Side-chain replacements in a minibinder against a Bradyrhizobium head decoration protein

The target was a head decoration protein from Bradyrhizobium, or possibly one domain of it, with the sequence: MATFNEGRHPAEFLLSEANGNRSRGNITVGASQNIVPGQVLGQITASGNWVMHDPVAADGSQTAGAIALYGAVTGAGATASISAIVREAEVNGKTLSYKAGLTAPQIAQIAVDLAAKQIIVR

The starting minibinder had the sequence: SEEEFDRLSPDEQDERNREMAHQLSAEDLARVRRLFEEKGEDEEFRRLRRLGPDNERAQRRMRELRREQYRILAEVASQ

Here is the predicted structure of the unmutated complex.
């Protein structure tokens, strides 16, 4: 694990990541979102756009698959591009942001979903 | 209405369908998820997206899938 002494690492949630920024990808945030750094995201299957993870959705976003490195605010009909952790990283679960009101089983399922992307929640 | 849904952009259609799903009970939501899975819609959307935005047949098919999802959601919500 490399030691970082500079402020180049933008996210407090990130404990380690694959070399060469292989853990990161650019994602499109869908409409009507208010995403903060550390937000757990799910992908809408139809569009490929990412939104706040929502365990009670039916559009694909019920499955957690990425963590926002930067925030984004989008209006109706608008999208934004941000960087996210999309694979091969280790993250601090205590610093992640979730949709309000998730139950303990729902939060546990997020860790399972992220593990499928090799994103390990501690 | 379905006519109003059809006039929406694809992103607006996805947002409308997501809003409708949020209004469902846990039991109804589980039923909707099973219906979408049985129809193989997730896999079909992924395949069609890979064909690209310039493939007109793929784009028309994705709009048909969104409309079908809308119909399922509206029917379940009305029960």
């Amino acid at each position: 694990m490399a030691t970082f002494n500079e402020g180049r690492h933008p996210a407090e949630f990130l404990l380690s990541e694959a070399n060469g920024n292989r853990s990161r990808g650019n994602i499109t945030v869908g409409a009507s979102q208010n995403i903060v750094p550390g937000q757990v995201l799910g992908q809408i299957t139809a569009s490929g756009n990412w939104v706040m993870h929502d365990p009670v959705a039916a559009d694909g976003s019920q499955t957690a698959g990425a963590i926002a490195l930067y925030g984004a605010v989008t209006g109706a009909g608008a999208t934004a591009s941000i960087s996210a952790i999309v694979r091969e990283a280790e993250v601090n679960g205590k610093t992640l942001s979730y949709k309000a009101g998730l139950t303990a089983p729902q939060i546990a399922q997020i860790a399972v979903d992220l593990a499928a992307k090799q994103i390990i929640v501690r | 209405s379905e006519e109003e849904f059809d006039r929406l952009s694809p992103d607006e259609q996805d947002e409308r369908n997501r809003e409708m799903a949020h209004q469902l009970s846990a039991e109804d939501l589980a039923r909707v998820r099973r219906l979408f899975e049985e129809k193989g819609e997730d896999e079909e959307f992924r395949r069609l997206r890979r064909l690209g935005p310039d493939n007109e047949r793929a784009q028309r098919r994705m709009r048909e899938l969104r409309r079908e999802q809308y119909r399922i959601l509206a029917e379940v919500a009305s029960q």

Every structure and every effect on binding described here was predicted by computation, not measured.

The first step changed binder Asp14 to Asn, Leu29 to Val and Asp42 to Glu. Asp14 had grazed target Ile44, Ala46 and Ser47, while Leu29 had rested against target Val56 and Asp42 against target Thr45. Predicted affinity decreased sharply, and the starting sequence remained the working design. The variant could not be placed reliably on the target, so the cause was unclear.

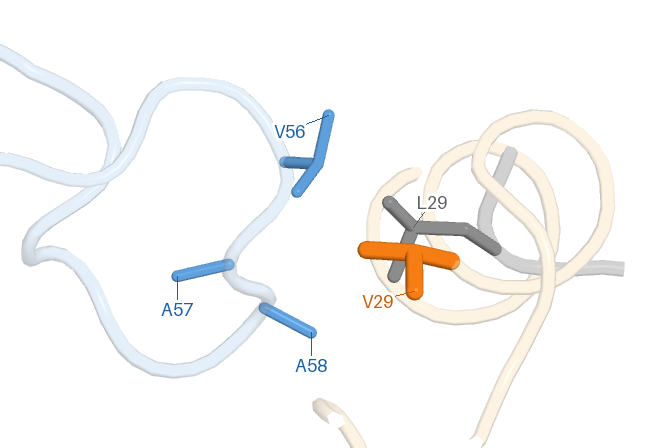
Binder Leu29 to Val near target Val56, Ala57 and Ala58, with the old side chain in gray, the new one in orange and target residues in blue. Throughout, dashed lines are the polar contacts of just the one model drawn; the discussion ignores those that don't recur across predictions.

The second step combined Leu29 to Tyr, Phe45 to Ala and Arg49 to Leu. Leu29 had touched target Val56, Phe45 had covered target Thr45 and Ala46, and Arg49 had hydrogen-bonded to the Thr45 backbone while lying against target Ser47 and Gly48. The variant scored far below the working design and was dropped. No dependable complex emerged, but shrinking two large side chains may have left this target loop unsupported.

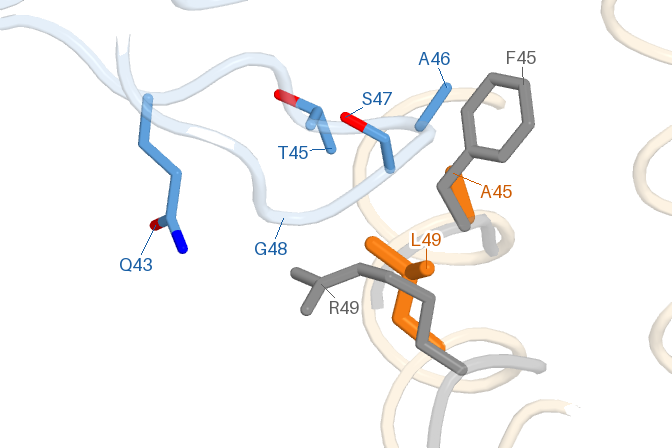
Arg49 to Leu and Phe45 to Ala, overlaid on the earlier pose beside target Thr45 through Gly48.

Next came Asp11 to Asn, Asp14 to Tyr, Arg33 to Asp and Phe36 to Ala. Both aspartates had made glancing contacts around target Ser47. Arg33 had hydrogen-bonded to the backbone of target Pro55 and Ala57 and, like Phe36, touched target Ala58. Computed binding went down steeply, and the set was discarded. The binding mode was unresolved, although aspartate could not have supplied the hydrogen bonds that arginine donated.

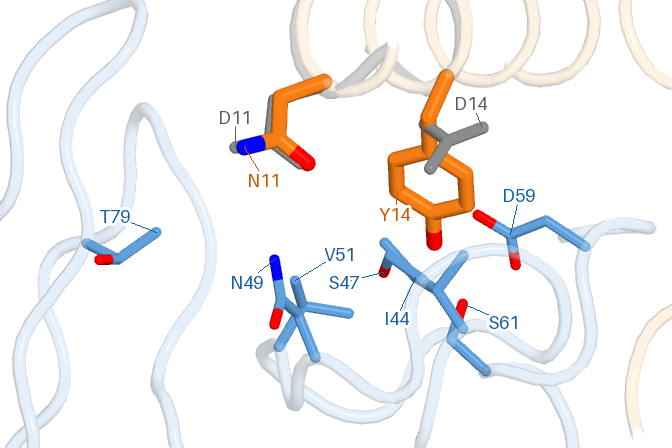
Asp14 to Tyr and Asp11 to Asn, overlaid on the earlier pose near target Ile44, Ser47 and Asn49.

The fourth step paired Arg18 to Leu with Leu29 to Val. Arg18 had lightly touched target Ile44, Val51 and Asp59, and Leu29 had met target Val56. The pair was predicted to be strongly deleterious and was not kept. Without a trustworthy structure, the lost charge could not be distinguished from the shortened side chain as the cause.

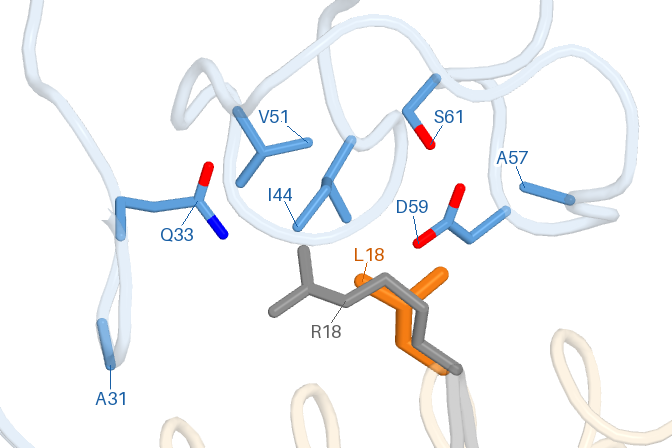
Arg18 to Leu, superimposed on the earlier pose near target Ile44, Val51 and Asp59.

The fifth step introduced Asp11 to Thr and Val32 to Tyr. Asp11 had skimmed target Ser47, Asn49 and Thr79, and Val32 had just reached target Ala58. This variant was expected to be a much weaker binder and was set aside. It had no reliable placement, and such slight original contacts did not explain the loss.

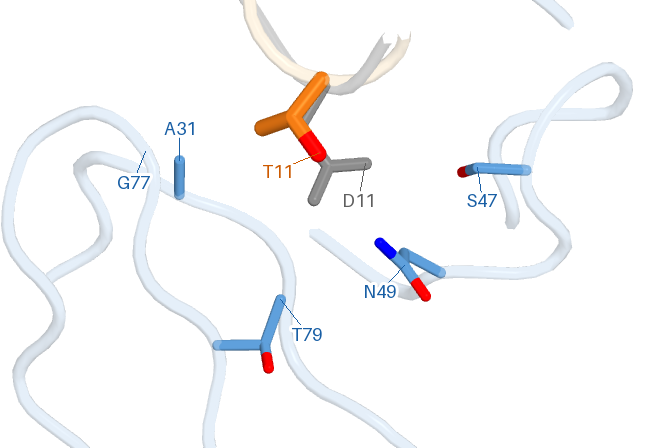
Asp11 to Thr near target Ser47, Asn49 and Thr79.

In the sixth step, Asp11 to Asn was joined by Leu73 to Tyr. Asp11 had sat loosely by target Asn49, while Leu73 had no lasting target contact. Predicted affinity increased, and both replacements entered the working design. Asn11 hydrogen-bonded to target Asn49, Tyr73 lay against target Ala58, and binder Arg66 gained contact with target Ala46. An amide, which both donates and accepts hydrogen bonds, may have suited Asn49, but neither replacement was tested alone.

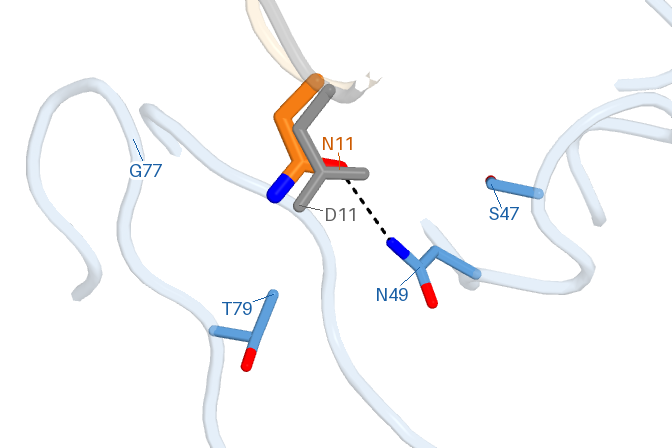
Asp11 to Asn beside target Ser47, Asn49 and Thr79.

The seventh step comprised Glu15 to Leu, Val32 to Phe, Phe45 to His and Arg46 to Lys. Glu15 had hydrogen-bonded to target Ser32, Val32 had brushed target Ala58, and Phe45 and Arg46 had leaned on target Thr45. The variant scored far below the working design, which was retained. No credible complex was obtained, and leucine's inability to bond with the serine hydroxyl was only one possible reason.

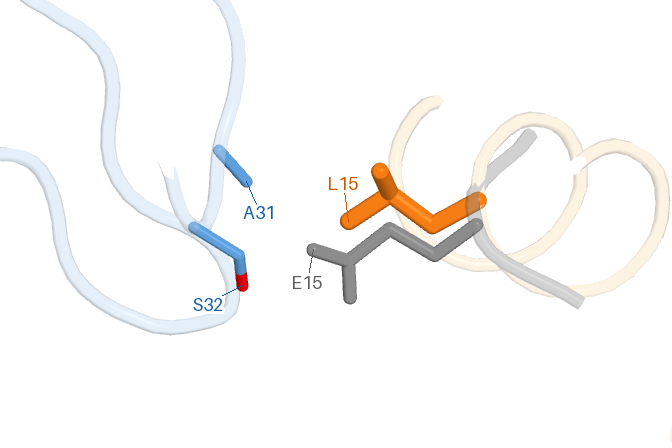
Glu15 to Leu, overlaid on the earlier pose by target Ala31 and Ser32.

The eighth step made Glu15 to Asp, Glu19 to Lys and Ala21 to Gln, all in the binder's second helix. Glu15 had bonded to target Ser32, Glu19 had lacked a regular partner, and Ala21 had grazed target Val56. Computed binding went up, and all three were carried forward. Asp15 kept the Ser32 bond, touched target Ala31 and hydrogen-bonded to the backbone of target Gly77. Gln21 met target Ala57 and bonded to the backbone of target Ala58 and Asp59, while Lys19 made no stable contact. These gains plausibly outweighed the lost contacts of binder His22 with target Asp54 and binder Arg46 with target Thr45.

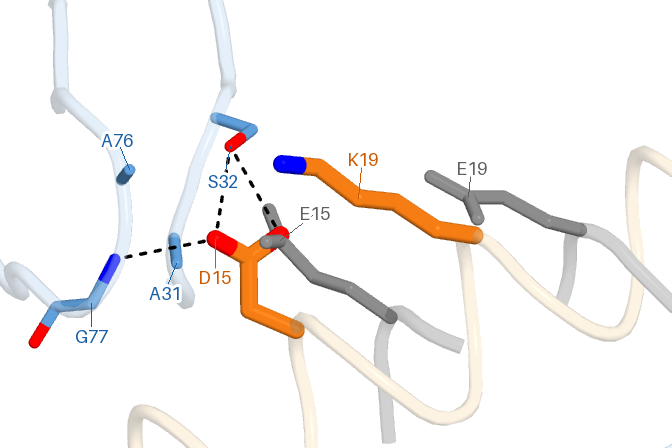
Glu15 to Asp and Glu19 to Lys, with target Ala31, Ser32 and Gly77.

The ninth step tried Glu12 to Asp, Phe45 to Leu, Arg49 to Ser and Arg66 to Leu. Glu12 had scarcely reached target Gly77, whereas the other three had lined the target loop from Thr45 through Gly48. A large decrease in predicted affinity ruled out the set. The complex was uncertain, but as in the second step, smaller residues at binder positions 45 and 49 may have covered the loop poorly.

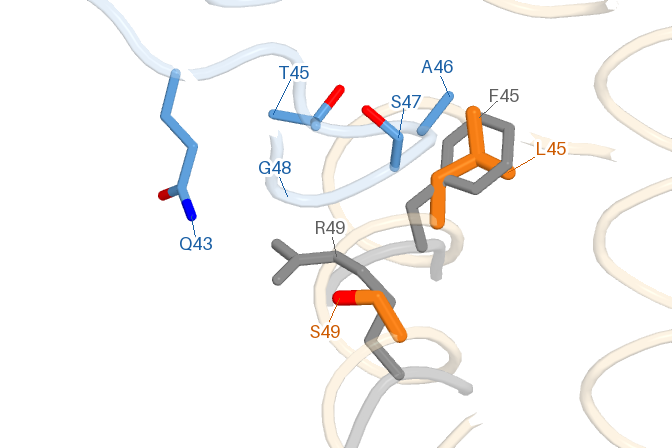
Arg49 to Ser and Phe45 to Leu, superimposed on the earlier pose along target Thr45 through Gly48.

Arg18 to Gln and Tyr70 to Phe formed the tenth step. By then Arg18 lay across target Ile44 and Val51, formed a salt bridge with target Asp59 and hydrogen-bonded to target Ser61. Tyr70 had no persistent contact. The pair was predicted to be deleterious and was rejected. Gln18 only skimmed target Ala31, Gln33, Ile44 and Val51, and Phe70 remained unengaged, so losing arginine's reach and charge was the likelier explanation.

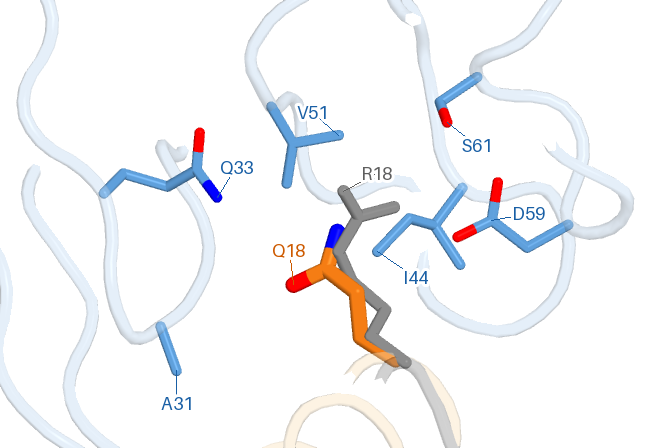
Arg18 to Gln among target Ile44, Val51, Asp59 and Ser61.

The eleventh step combined Asp15 to Val, Arg18 to His, Gln21 to Ile and Arg33 to Lys. Their polar partners on the target had included Ser32, Asp59, the Ala58 backbone and the Pro55 backbone, respectively. Computed binding went down greatly, and none was adopted. Val15 and Ile21 still touched the target but made no hydrogen bonds. His18 bonded to target Asp54 and Asp59 without the salt bridge, and Lys33 bonded to the backbone of target Ala57. Contacts also shifted elsewhere, but the new packing apparently could not make up for the lost polar interactions.

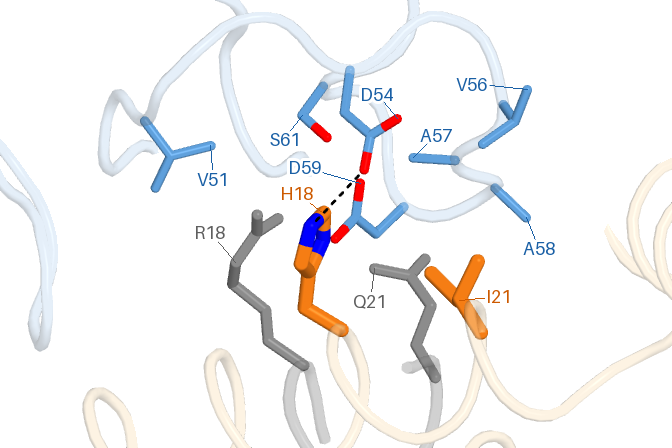
Arg18 to His and Gln21 to Ile near target Asp54, Ala57, Ala58 and Asp59.

The twelfth step brought Pro10 to Gly, His22 to Pro, Asp42 to Phe and Val76 to Ile. Asp42 had touched and hydrogen-bonded to target Thr45, His22 had brushed target Asp54, and the others had no sustained contact. The variant scored above the working design and took its place. Of the new residues, only Phe42 engaged the target, covering Thr45, Ala58 and Asp59. Binder Lys19 gained a bond to target Ser32 and Gln21 shifted its packing from target Ala57 to Ala58, while Asn11 lost target Thr79 and Asp15 lost target Gly77. A ring spanning two target loops was a plausible source of the gain, though its effect was not isolated.

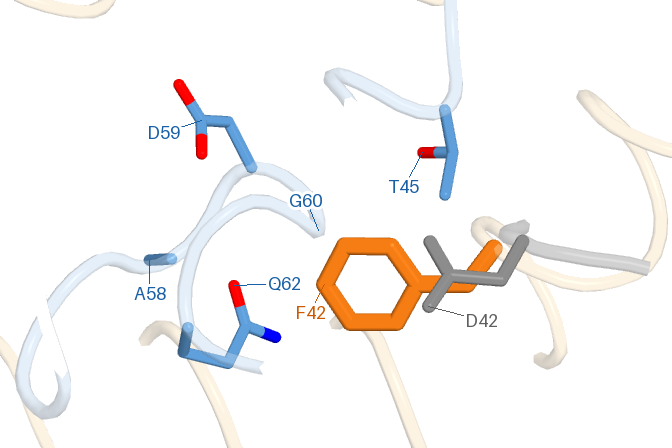
Asp42 to Phe with target Thr45, Ala58 and Asp59.

The thirteenth step changed Asp14 to Gln, Asp15 to Glu, Arg66 to Glu and Tyr73 to Phe. Asp14 had rested on target Ile44 and bonded to target Ser47, and Asp15 had engaged target Ala31 and Ser32. Arg66 had met target Ala46, and Tyr73 by then only grazed target Ala58. Expected to be a far weaker binder, the variant was abandoned. It could not be positioned with confidence, though the longer side chains at 14 and 15 may have fitted the serines poorly.

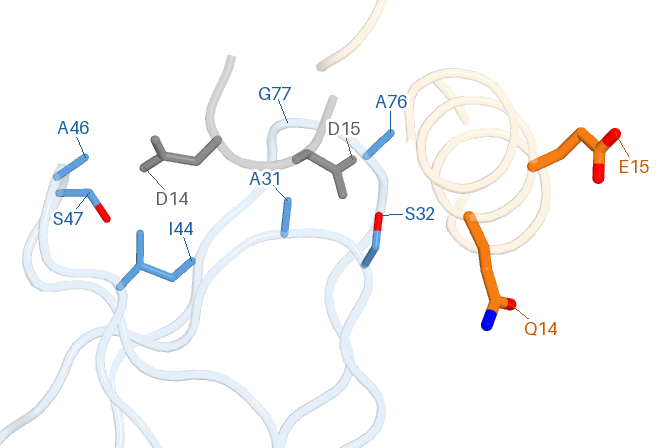
Asp14 to Gln and Asp15 to Glu, overlaid on the earlier pose near target Ser32, Ile44 and Ser47.

Arg18 to Ser, Gln21 to Phe and Leu29 to Lys followed. Arg18 had paired with target Asp59, Gln21 had bonded to the backbone of target Ala58, and Leu29 had lightly touched target Val56 and Ala58. Predicted affinity decreased markedly, leaving the working design unchanged. No reliable structure resulted, but serine could not form the salt bridge, nor phenylalanine the hydrogen bond, which probably contributed.

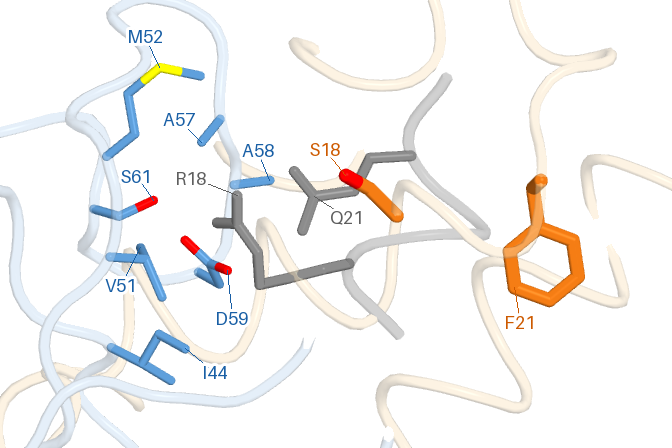
Arg18 to Ser and Gln21 to Phe, superimposed on the earlier pose near target Ile44, Ala58 and Asp59.

The fifteenth step paired Asp14 to Asn with Gln21 to Glu, altering the hydrogen-bond partners of target Ser47 and the target Ala58 backbone. These replacements were predicted to be highly deleterious and were not retained. Although the complex was unresolved, both nearly preserved shape, which pointed to charge or bonding. Glutamate lacks glutamine's amide donor and may also have been repelled by target Asp59.

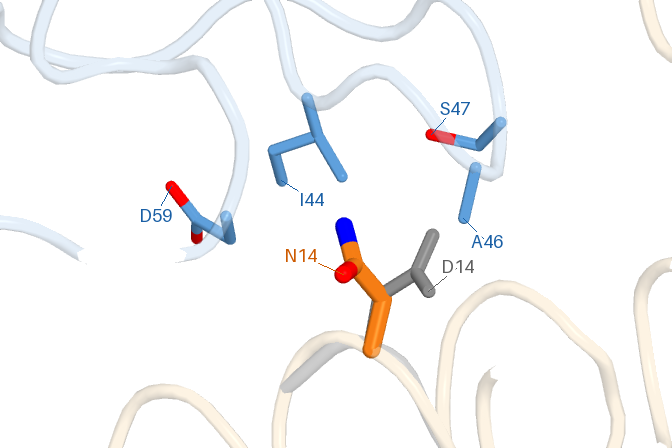
Asp14 to Asn, overlaid on the earlier pose beside target Ile44, Ser47 and Asp59.

The sixteenth step made Asp14 to Gly and Phe45 to Met. Asp14 had contacted target Ile44 and Ser47, and Phe45 target Thr45 and Ala46. The variant scored far below the working design and was discarded. Its placement was doubtful, perhaps because both replacements loosened the hold on the same stretch of target.

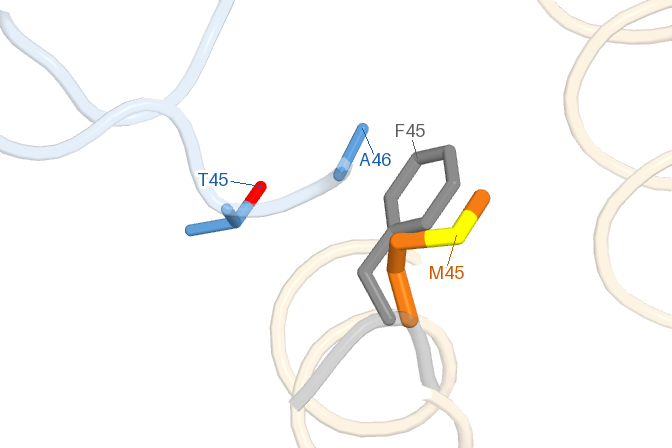
Phe45 to Met, superimposed on the earlier pose by target Thr45 and Ala46.

The seventeenth step combined Asp14 to Trp, Arg33 to Met, Phe42 to Arg and Arg46 to Tyr. Asp14 had bonded to target Ser47, and Arg33 to the backbone of target Pro55 and Ala57. Phe42 had spanned target Thr45, Ala58 and Asp59, while Arg46 had hardly reached Thr45. Computed binding went down sharply, and the set was rejected. No convincing complex was found, so lost hydrogen bonds and lost aromatic packing remained only possible causes.

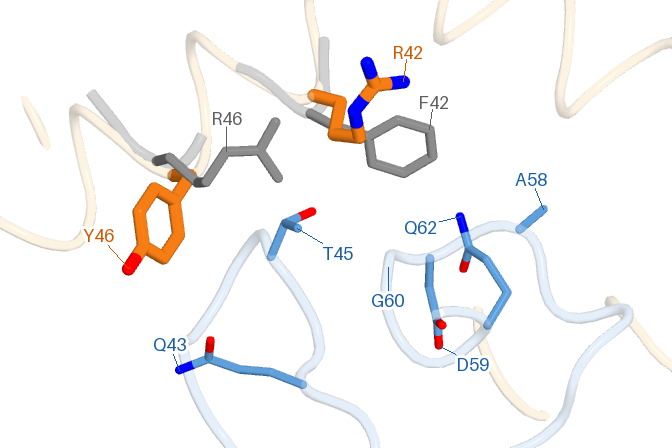
Phe42 to Arg and Arg46 to Tyr, overlaid on the earlier pose near target Thr45, Ala58 and Asp59.

The best design overall came from the twelfth step and also carried the replacements of the sixth and eighth. It was expected to be a much stronger binder than the starting design, and its interface was modelled with confidence. Its sequence was: SEEEFDRLSGNEQDDRNRKMQPQLSAEDLARVRRLFEEKGEFEEFRRLRRLGPDNERAQRRMRELRREQYRIYAEIASQ

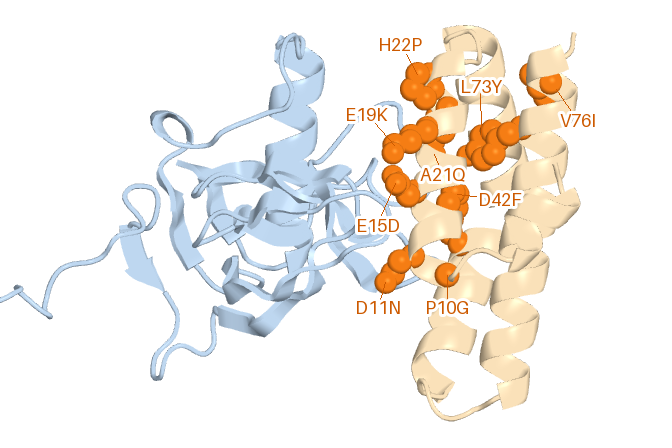
The whole final complex, with the target in pale blue, the binder in pale orange and side chains that differ from the start as orange spheres.

Overall, the predictions favored a binder whose second helix presented polar side chains to the target's small polar residues and exposed loop backbone. These were an amide at position 11 for target Asn49, short acids at 14 and 15 for target Ser47 and Ser32, lysine at 19 also for Ser32, and glutamine at 21 for the target Ala58 backbone. Arginine at 18 had the clearest support, with a long chain to cover target Ile44 and Val51 and a charged tip for target Asp59 and Ser61.

On the other helices, the predictions favored arginines at 33 and 49 to bond with loop backbone, arginine at 66 against target Ala46, and phenylalanines at 42 and 45 around target Thr45. They disfavored variants that replaced Asp14 or Arg18, put nonpolar residues at 15 or 21, or gave up Arg33, Phe45 or Arg49. Changes at binder Leu29 and Val32 also appeared only in poorly scoring variants, despite their modest contacts. Because every step changed several residues, these preferences were inferred from combinations and were not established for any single position.